# Sequential substitutions in a minibinder against citrate lyase acyl carrier protein

The target was citrate lyase acyl carrier protein from the Asgard group, possibly one domain of a longer chain: MKIKKSAQAGSLESCDILISVEPNKQGSGVEINLDSPAYKQFGQQILEEIKEIVEKMNIQDVKIDAIDKGSLSYTIKARTETALLRASESEEDNE

The starting template was an 85-residue minibinder: SKKKEEKFKPILKLLIKYGKDLKKKNKKIFDKVVKKIKSKIKSNPDETADKILDLIYMLGENLSSPSAKKVLKIARKQLKKIIKQ

Co-folded model of the target and the binder:
């Protein structure tokens, strides 16, 4: 699946995470920037959860900006998946 | 849009049914998200989709029965279809 446009999921509300995605240059890989009040303690875990969804969706080149406001793991995964779906090429458009 | 609202409703009803199997603390969190979805389902389809996927992940992490897993797979597939329209 390929990232074709910019898109977002989530919000800046308490207990949410705003995931913004955009295309990256072919071959540039996955670039993730994380802003979190819990960066020191949980930043690596948050980054790994975002990366897990990117890999599961078979995406090779994407820029992701994440603004965490105290979100839980299920929300991190849900927002990442939704943002990537919104930004991806629709397979149904090719048929 | 109004078309997306009609497609979200069956998914939400199905997830609420399985939400009854959550432990009390998780059920409270689940029900708060359901309330938020119902208040936004007509006016904000993007927020509705975001929060329906919250429910799917919550149920997937807390329910292990084969029937729940099959239903969540179906719900995710339907939600993906709505998101990509």
């Amino acid at each position: 699946m390929k990232i074709k446009k910019s898109a977002q999921a989530g919000s800046l509300e308490s207990c949410d995470i705003l995931i913004s995605v955009e295309p990256n240059k072919q071959g540039s890989g996955v670039e993730i920037n994380l802003d979190s009040p819990a960066y020191k303690q949980f930043g690596q875990q948050i980054l790994e959860e975002i990366k897990e969804i990117v890999e599961k969706m078979n995406i090779q080149d994407v820029k992701i900006d994440a603004i965490d406001k105290g979100s839980l793991s299920y929300t991190i995964k849900a927002r990442t998946e939704t943002a990537l779906l919104r930004a991806s090429e629709s397979e149904e458009d090719n048929e | 849009s109004k078309k997306k609202e009609e497609k979200f409703k069956p998914i939400l009803k199905l997830l609420i049914k399985y939400g009854k199997d959550l432990k009390k603390k998780n059920k409270k969190i689940f029900d708060k998200v359901v309330k938020k979805i119902k208040s936004k389902i007509k006016s904000n389809p993007d927020e509705t989709a975001d929060k329906i996927l919250d429910l799917i992940y919550m149920l997937g992490e807390n329910l292990s029965s084969p029937s729940a897993k099959k239903v969540l797979k179906i719900a995710r597939k339907q939600l993906k279809k709505i998101i990509k329209q």

The structures and binding outcomes reported here were all computed by models; none was measured.

## E61F/R76Q

The first mutant replaced two charged binder residues. Glu61, on helix 3, lightly touched target Ser73, Tyr74 and Lys77, while Arg76, on helix 4, formed a salt bridge with target Glu81. The pair was predicted to be strongly unfavorable for binding, and the template was retained. The model gave no reliable placement for Phe61 or Gln76, so their contacts could not be read. Neutral glutamine cannot pair with Glu81 as arginine did, which may have contributed, but the two substitutions were not separated.

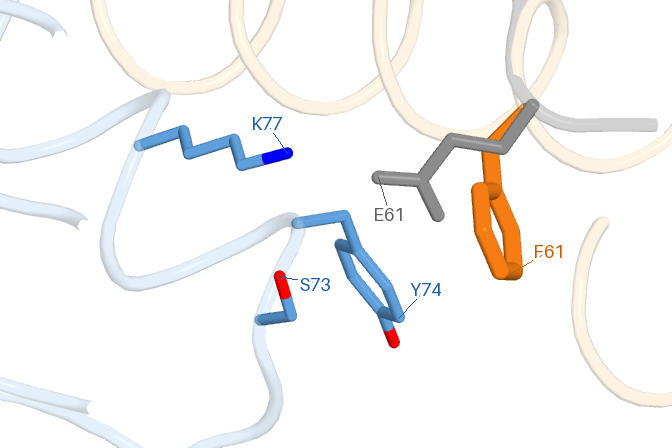
Close-up of E61F laid onto the earlier design's pose, with the old side chain gray, the new one orange and target Ser73, Tyr74 and Lys77 blue. Only one of the repeated predictions is pictured each time, with dashes for its possible hydrogen bonds; some don't hold up in repeat predictions, and the text doesn't count them.

## D46N/K80E

Asp46, on helix 3, packed against target Arg86, formed a salt bridge with it and also hydrogen-bonded to it through the binder backbone. Lys80, on helix 4, packed on target Leu85. The D46N/K80E mutant was predicted to lose affinity for the target, and the template stayed unchanged. Asn46 kept the backbone hydrogen bond and the packing but not the salt bridge. Glu80 still packed on Leu85, now with its negative charge close to target Glu81. That repulsion probably hurt, although the loss of charge at position 46 could also have played a part.

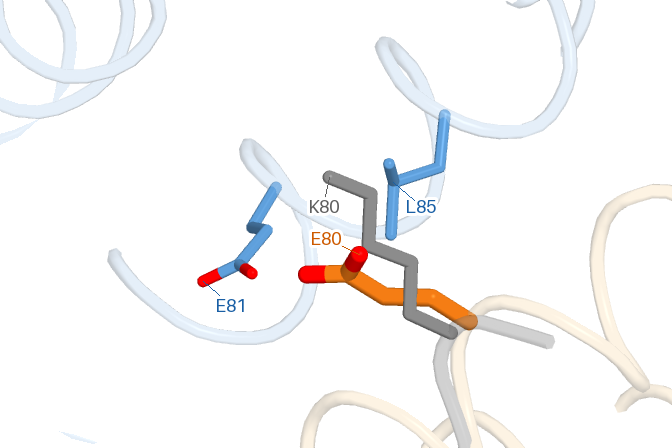
Close-up of K80E with target Glu81 and Leu85.

## L53F/R76M

Leu53, on helix 3, packed on target Ala78 and Glu81; Arg76 again supplied the salt bridge to Glu81. The predicted affinity conferred by L53F/R76M trailed that of the template, which was kept. Phe53 reached more of the target, adding Thr82 and Leu85 to its contacts, and Met76 packed on Glu81. Elsewhere, Asp46 lost its salt bridge with target Arg86 and Ile83 its packing on Leu85. Methionine carries no charge to pair with Glu81, a likely part of the cost, but the effect of Phe53 was not isolated.

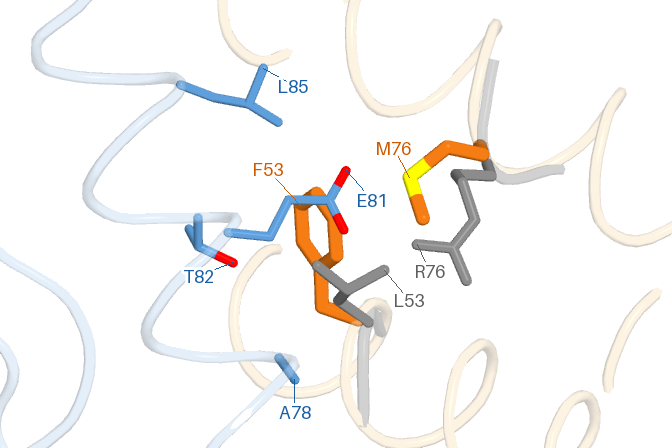
Close-up of L53F and R76M with target Ala78, Glu81, Thr82 and Leu85.

## K36E/K81Q

These substitutions lay on helices 2 and 4, where neither Lys36 nor Lys81 made a lasting contact with the target. The predicted grip of the mutant neither tightened nor loosened appreciably, and the template was not replaced. Glu36 and Gln81 made no lasting contacts either. The simplest inference is that both positions lay outside the working interface, so that their charge mattered little.

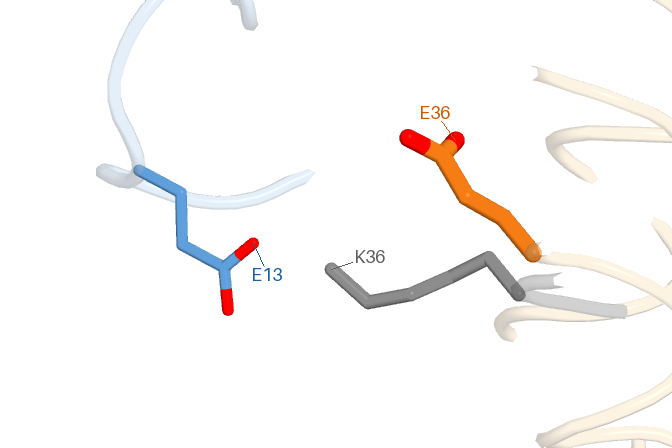
Close-up of K36E with target Glu13.

## L53V/K81N

This mutant shortened Leu53, which packed on target Ala78 and Glu81, and changed the non-contacting Lys81. Introduced into this binder, the pair was predicted to be a roughly neutral change, and the template was retained. Val53 packed only on Ala78, and Asn81 remained without a steady partner. Binder Tyr57 gained packing on Glu81, which may have offset the smaller side chain at position 53, while binder Arg76 came close to the like-charged target Lys56.

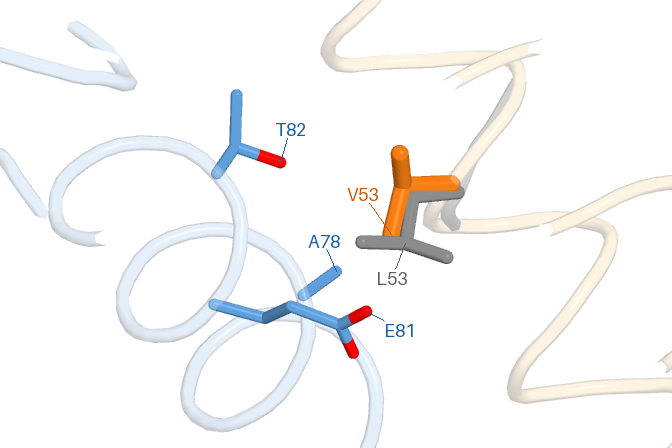
Close-up of L53V with target Ala78, Glu81 and Thr82.

## E61A

Here Glu61 was changed alone, removing a side chain that made only light contact with target Ser73, Tyr74 and Lys77. E61A was predicted to be about neutral for binding, and the template stood. Ala61 had no steady target contact. The glutamate's weak contacts apparently contributed little, in keeping with the small effect of removing them.

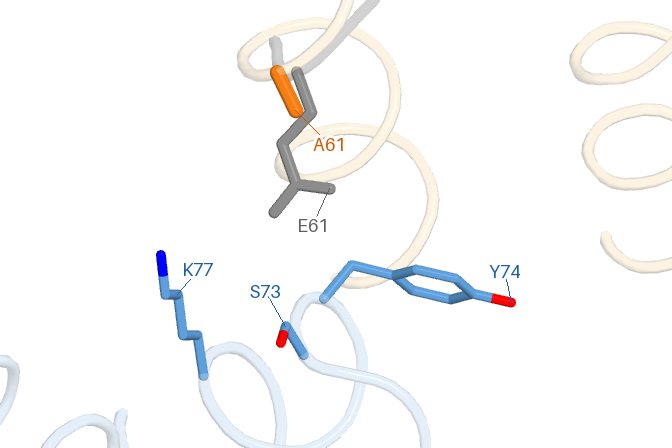
Close-up of E61A with target Ser73, Tyr74 and Lys77.

## I29E/E61M

Ile29, on helix 2, lightly touched target Tyr74, and Glu61 had its loose contacts with Ser73, Tyr74 and Lys77. The I29E/E61M mutant was predicted to gain affinity for the target and became the new template. Glu29 both hydrogen-bonded to and packed on Tyr74, and Met61 packed on the same ring. A polar partner and a greasy one may suit tyrosine, which has both a hydroxyl group and an aromatic face. The trial did not show which substitution mattered more.

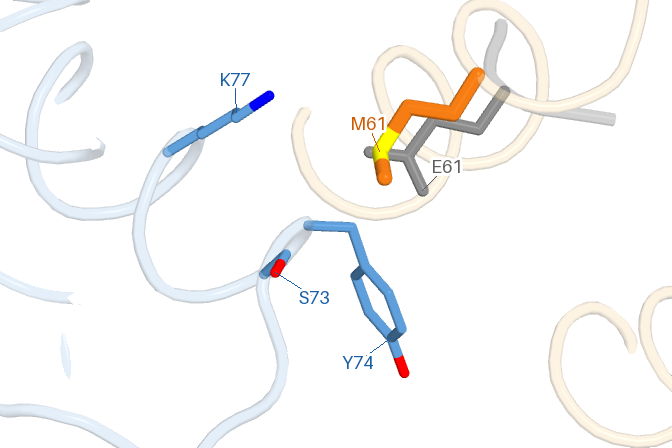
Close-up of E61M with target Ser73, Tyr74 and Lys77.

## R76D/K84Q

Arg76 held its salt bridge with target Glu81, and Lys84, farther along helix 4, lay loosely near target Leu85, Ser88 and Glu89. The predicted affinity conferred by R76D/K84Q trailed that of the template, which was kept. Gln84 gained contacts, packing on Leu85 and hydrogen-bonding to its backbone and to Ser88. Binder Tyr57 also gained a hydrogen bond to target Lys56. Asp76, however, placed a negative charge near Glu81, and this repulsion probably outweighed the gains.

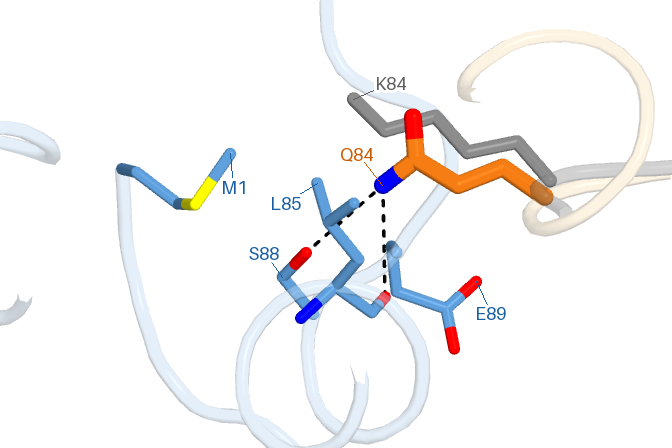
Close-up of K84Q with target Met1, Leu85, Ser88 and Glu89.

## D50A/D54E

Both substitutions fell on helix 3. Asp50 packed on target Ala9 and Arg79, hydrogen-bonded to the backbone of Gly10, formed a salt bridge with Arg86 and made a further hydrogen bond to Arg79 through its own backbone. Asp54 packed on Tyr74 and formed a salt bridge with Arg79. The mutant's predicted grip loosened greatly, and the template was retained. Ala50 made only faint contact with Ala78, Arg79 and Thr82. Glu54 kept the salt bridge, packed on Tyr74, Thr75 and Ala78, and hydrogen-bonded to Thr75. Binder Asp46 lost its packing and salt bridge with Arg86, while Arg76 moved near target Lys56. Loss of the acid at position 50 is the likelier cause, though D54E was not tested alone.

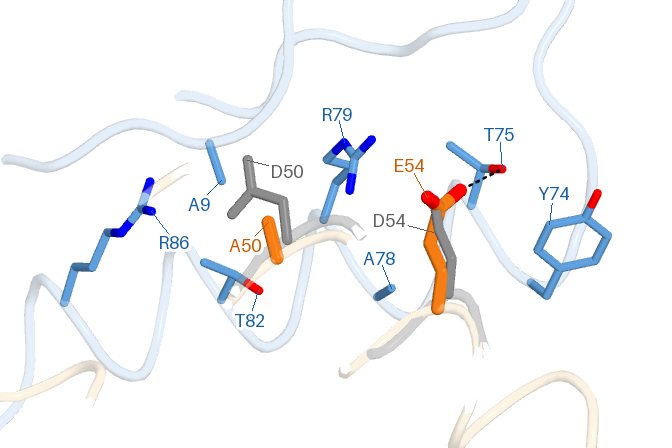
Close-up of D50A and D54E with target Ala9, Tyr74, Thr75, Ala78, Arg79, Thr82 and Arg86.

## K80Y

Lys80 packed on target Leu85. Introduced into this binder, tyrosine at this position was predicted to be an improvement for binding, and K80Y was carried forward in the new template. Tyr80 packed on both Glu81 and Leu85 and hydrogen-bonded to Glu81. Lys84 now packed on Leu85, and Arg76 again approached the like-charged target Lys56. An aromatic ring with a hydroxyl group probably suits this mixed surface, where leucine lies beside glutamate.

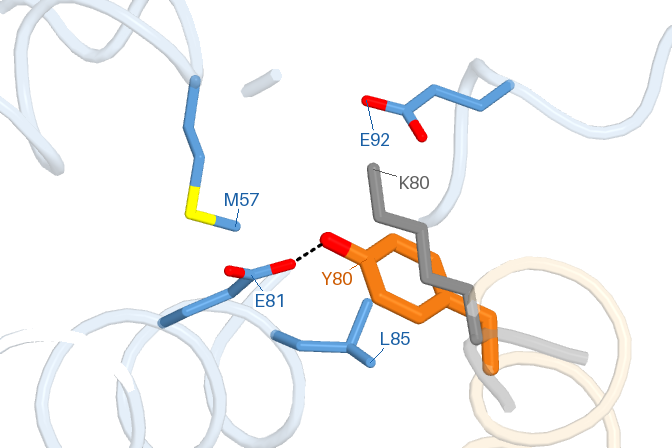
Close-up of K80Y with target Met57, Glu81, Leu85 and Glu92.

## M58L

Met58, on helix 3, packed on target Tyr74. Its replacement by leucine was predicted to be close to neutral for binding, so the template did not change. Leu58 packed on the same tyrosine. The two side chains are both hydrophobic and similar in size, which plausibly explains the small effect.

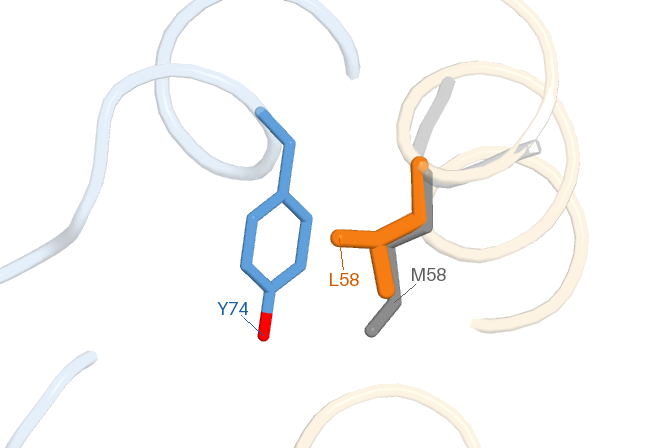
Close-up of M58L with target Tyr74.

## D54A/Y57I

Asp54 packed on target Tyr74 and formed a salt bridge with Arg79. One turn along helix 3, Tyr57 packed on Ile53, Tyr74, Lys77, Ala78 and Glu81 and hydrogen-bonded to Glu81. The D54A/Y57I mutant was predicted to lose a large amount of affinity for the target, and the template was kept. Ala54 retained only the packing on Tyr74. Ile57 still packed on Tyr74, Lys77 and Ala78, but lost Ile53 and Glu81. Binder Asp46 also lost its salt bridge with Arg86, and Asp50 its packing on Ala9. Removing both a charged and a polar partner probably weakened the interface, in shares that cannot be assigned.

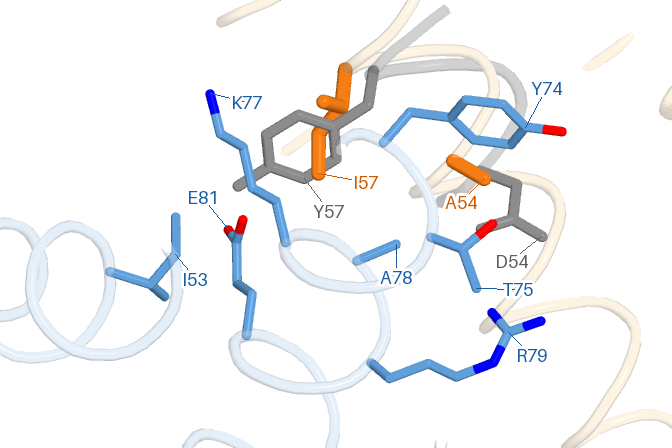
Close-up of D54A and Y57I with target Ile53, Tyr74, Thr75, Lys77, Ala78, Arg79 and Glu81.

## A49Y/Y57W

Ala49, on helix 3, only grazed target Arg86, whereas Tyr57 had the broad contacts just described. The predicted affinity conferred by A49Y/Y57W fell far short of the template's, and neither substitution was adopted. Tyr49 packed on target Thr82. Trp57 kept the hydrogen bond to Glu81 and most of the packing, though not that on Glu81. Binder Asp46 lost its backbone hydrogen bond to and packing on Arg86, and Asp50 its packing on Ala9. Added bulk may have disturbed these neighbors, but the trial does not show which residue was responsible.

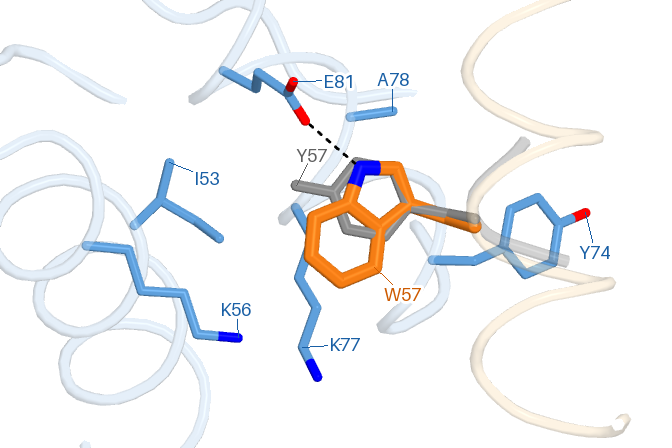
Close-up of Y57W with target Ile53, Lys56, Tyr74, Lys77, Ala78 and Glu81.

## D50E/L53M

Asp50 had its network with target Ala9, Gly10, Arg79 and Arg86, and Leu53 packed on Ala78 and Glu81. The mutant's predicted grip on the target tightened, and both substitutions entered the new template. Glu50 kept the salt bridge with Arg86, the hydrogen bond to the backbone of Gly10 and its own backbone's bond to Arg79; it packed on Ala9 and Arg86. Met53 held the same contacts as leucine. Binder Asp46 lost its packing and salt bridge with Arg86. Glutamate's longer acidic side chain may suit this site, but L53M could share the credit.

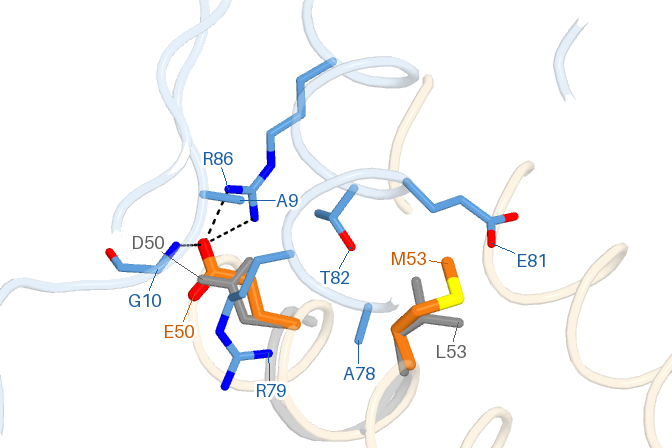
Close-up of D50E and L53M with target Ala9, Gly10, Ala78, Arg79, Glu81, Thr82 and Arg86.

## M58I

Met58 was changed again, this time to isoleucine, with its packing on target Tyr74 at stake. Introduced into this binder, M58I was predicted to be an approximately neutral change, and the template was retained. Ile58 still packed on Tyr74, and binder Lys84 gained a hydrogen bond to Ser88. Retaining a hydrophobic side chain was probably enough to preserve the contact.

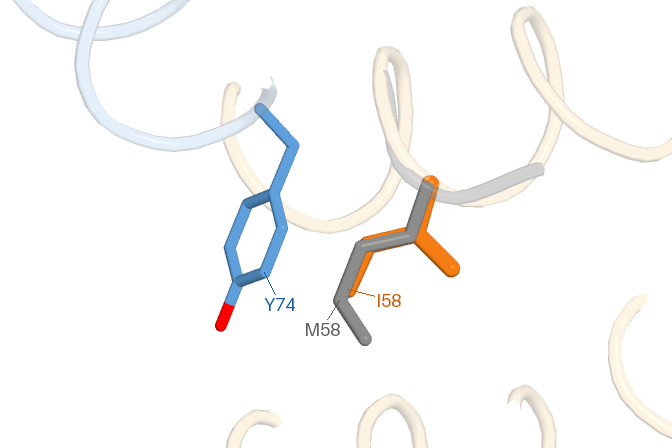
Close-up of M58I with target Tyr74.

## D54H/R76N

Asp54 packed on target Tyr74 and bridged to Arg79; Arg76 formed a salt bridge with Glu81 while lying near the like-charged Lys56. The double substitution was predicted to be severely unfavorable for binding, and the template stood. No dependable pose was obtained, so the contacts of His54 and Asn76 remained unknown. Both replacements gave up a charge that had an opposite partner on the target, a plausible but unseparated cause.

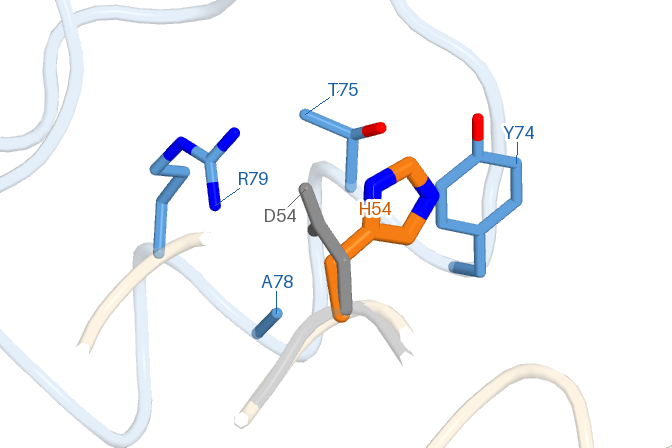
Close-up of D54H laid onto the earlier design's pose, with target Tyr74, Thr75, Ala78 and Arg79.

## D54W/I83R

Asp54 had the same two partners, Tyr74 and Arg79, and Ile83, on helix 4, packed on target Leu85. The D54W/I83R mutant was predicted to lose much of its affinity for the target, leaving the template in place. Trp54 packed on Tyr74, Thr75 and Ala78 and hydrogen-bonded to Thr75, but could not form the salt bridge. Arg83 sat near the like-charged Arg86. The binder shifted in its pose, and Glu29 lost its contacts with Tyr74, as did Asp46 its backbone hydrogen bond to Arg86. Poorer charge matching at both positions probably contributed.

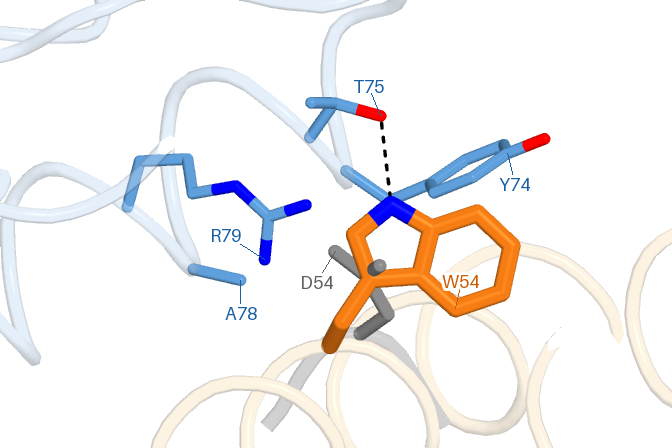
Close-up of D54W with target Tyr74, Thr75, Ala78 and Arg79.

## E50I

This single substitution tested Glu50, which packed on target Ala9 and Arg86, formed a salt bridge with Arg86 and hydrogen-bonded to the backbone of Gly10, with a backbone bond of its own to Arg79. The predicted affinity conferred by E50I trailed that of the template by a wide margin, and the template was kept. Ile50 packed on Ala9, Arg79, Thr82 and Arg86, but the salt bridge and both hydrogen bonds were gone. Hydrophobic packing apparently could not replace an acid beside these arginines.

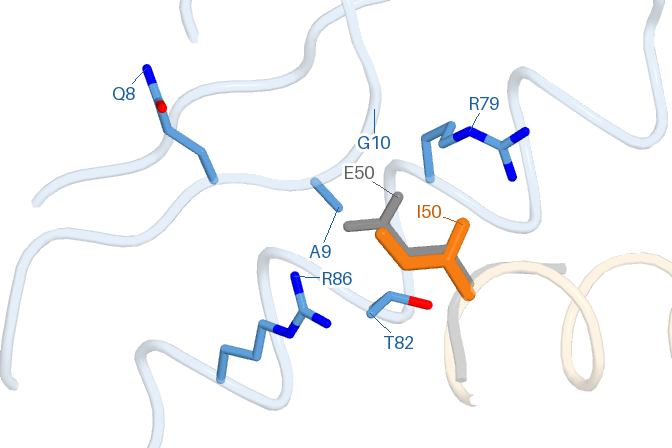
Close-up of E50I with target Gln8, Ala9, Gly10, Arg79, Thr82 and Arg86.

## E29I

The last mutant returned position 29 to isoleucine, replacing the glutamate that hydrogen-bonded to and packed on target Tyr74. Its predicted grip was about as firm as the template's, and Glu29 was retained. Ile29 kept the packing without the hydrogen bond, and binder Lys77 gained packing on target Glu95. That hydrogen bond therefore seemed to add little in this context.

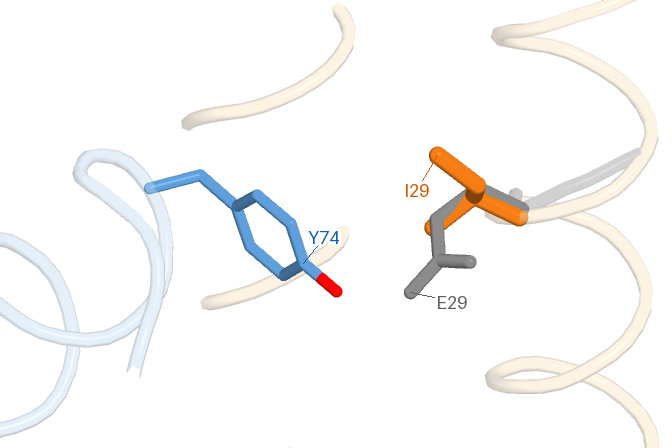
Close-up of E29I with target Tyr74.

## The final design

The best design overall was the D50E/L53M mutant, which also carried I29E, E61M and K80Y. It was predicted to bind far better than the starting design, with a confidently modelled interface: SKKKEEKFKPILKLLIKYGKDLKKKNKKEFDKVVKKIKSKIKSNPDETAEKIMDLIYMLGMNLSSPSAKKVLKIARKQLYKIIKQ

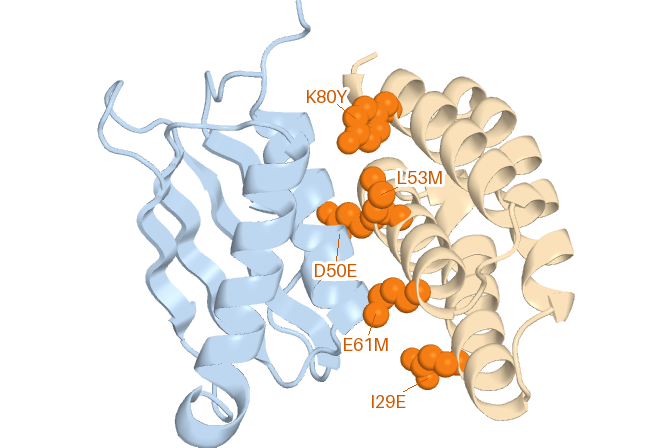
The whole final complex, with the target pale blue, the binder pale orange and the side chains that differ from the start shown as orange spheres.

## What this target wants from a binder

The predictions favor a helix 3 that presents acids to the target's arginines. Position 50 needs a carboxylate, preferably glutamate, facing Arg86 and Gly10: isoleucine alone was very costly, and alanine appeared in a mutant that fared as badly. Aspartate is the safest choice at position 54, near Arg79. Glutamate, alanine, histidine and tryptophan all accompanied large predicted losses there, though always beside another substitution. With the same reservation, Tyr57 is best kept, since neither isoleucine nor tryptophan came through well.

On helix 4, Arg76 should be kept opposite Glu81; every mutant that replaced it was predicted to be worse, though none tested it alone. Tyrosine is favored at position 80, where it meets both Glu81 and Leu85, and an acid there is best avoided. A hydrophobic residue at position 83 is the cautious choice beside Leu85.

Around Tyr74, the needs are looser. Methionine, leucine and isoleucine served about equally at position 58, as did glutamate and isoleucine at position 29. Methionine at position 61 was part of an improved pair, but alanine had earlier cost little in place of glutamate. Position 53 accepts medium-sized hydrophobic side chains. Positions 36 and 81 offer little leverage. Above all, the predictions advise against trading a matched charge for extra packing, or placing like charges together.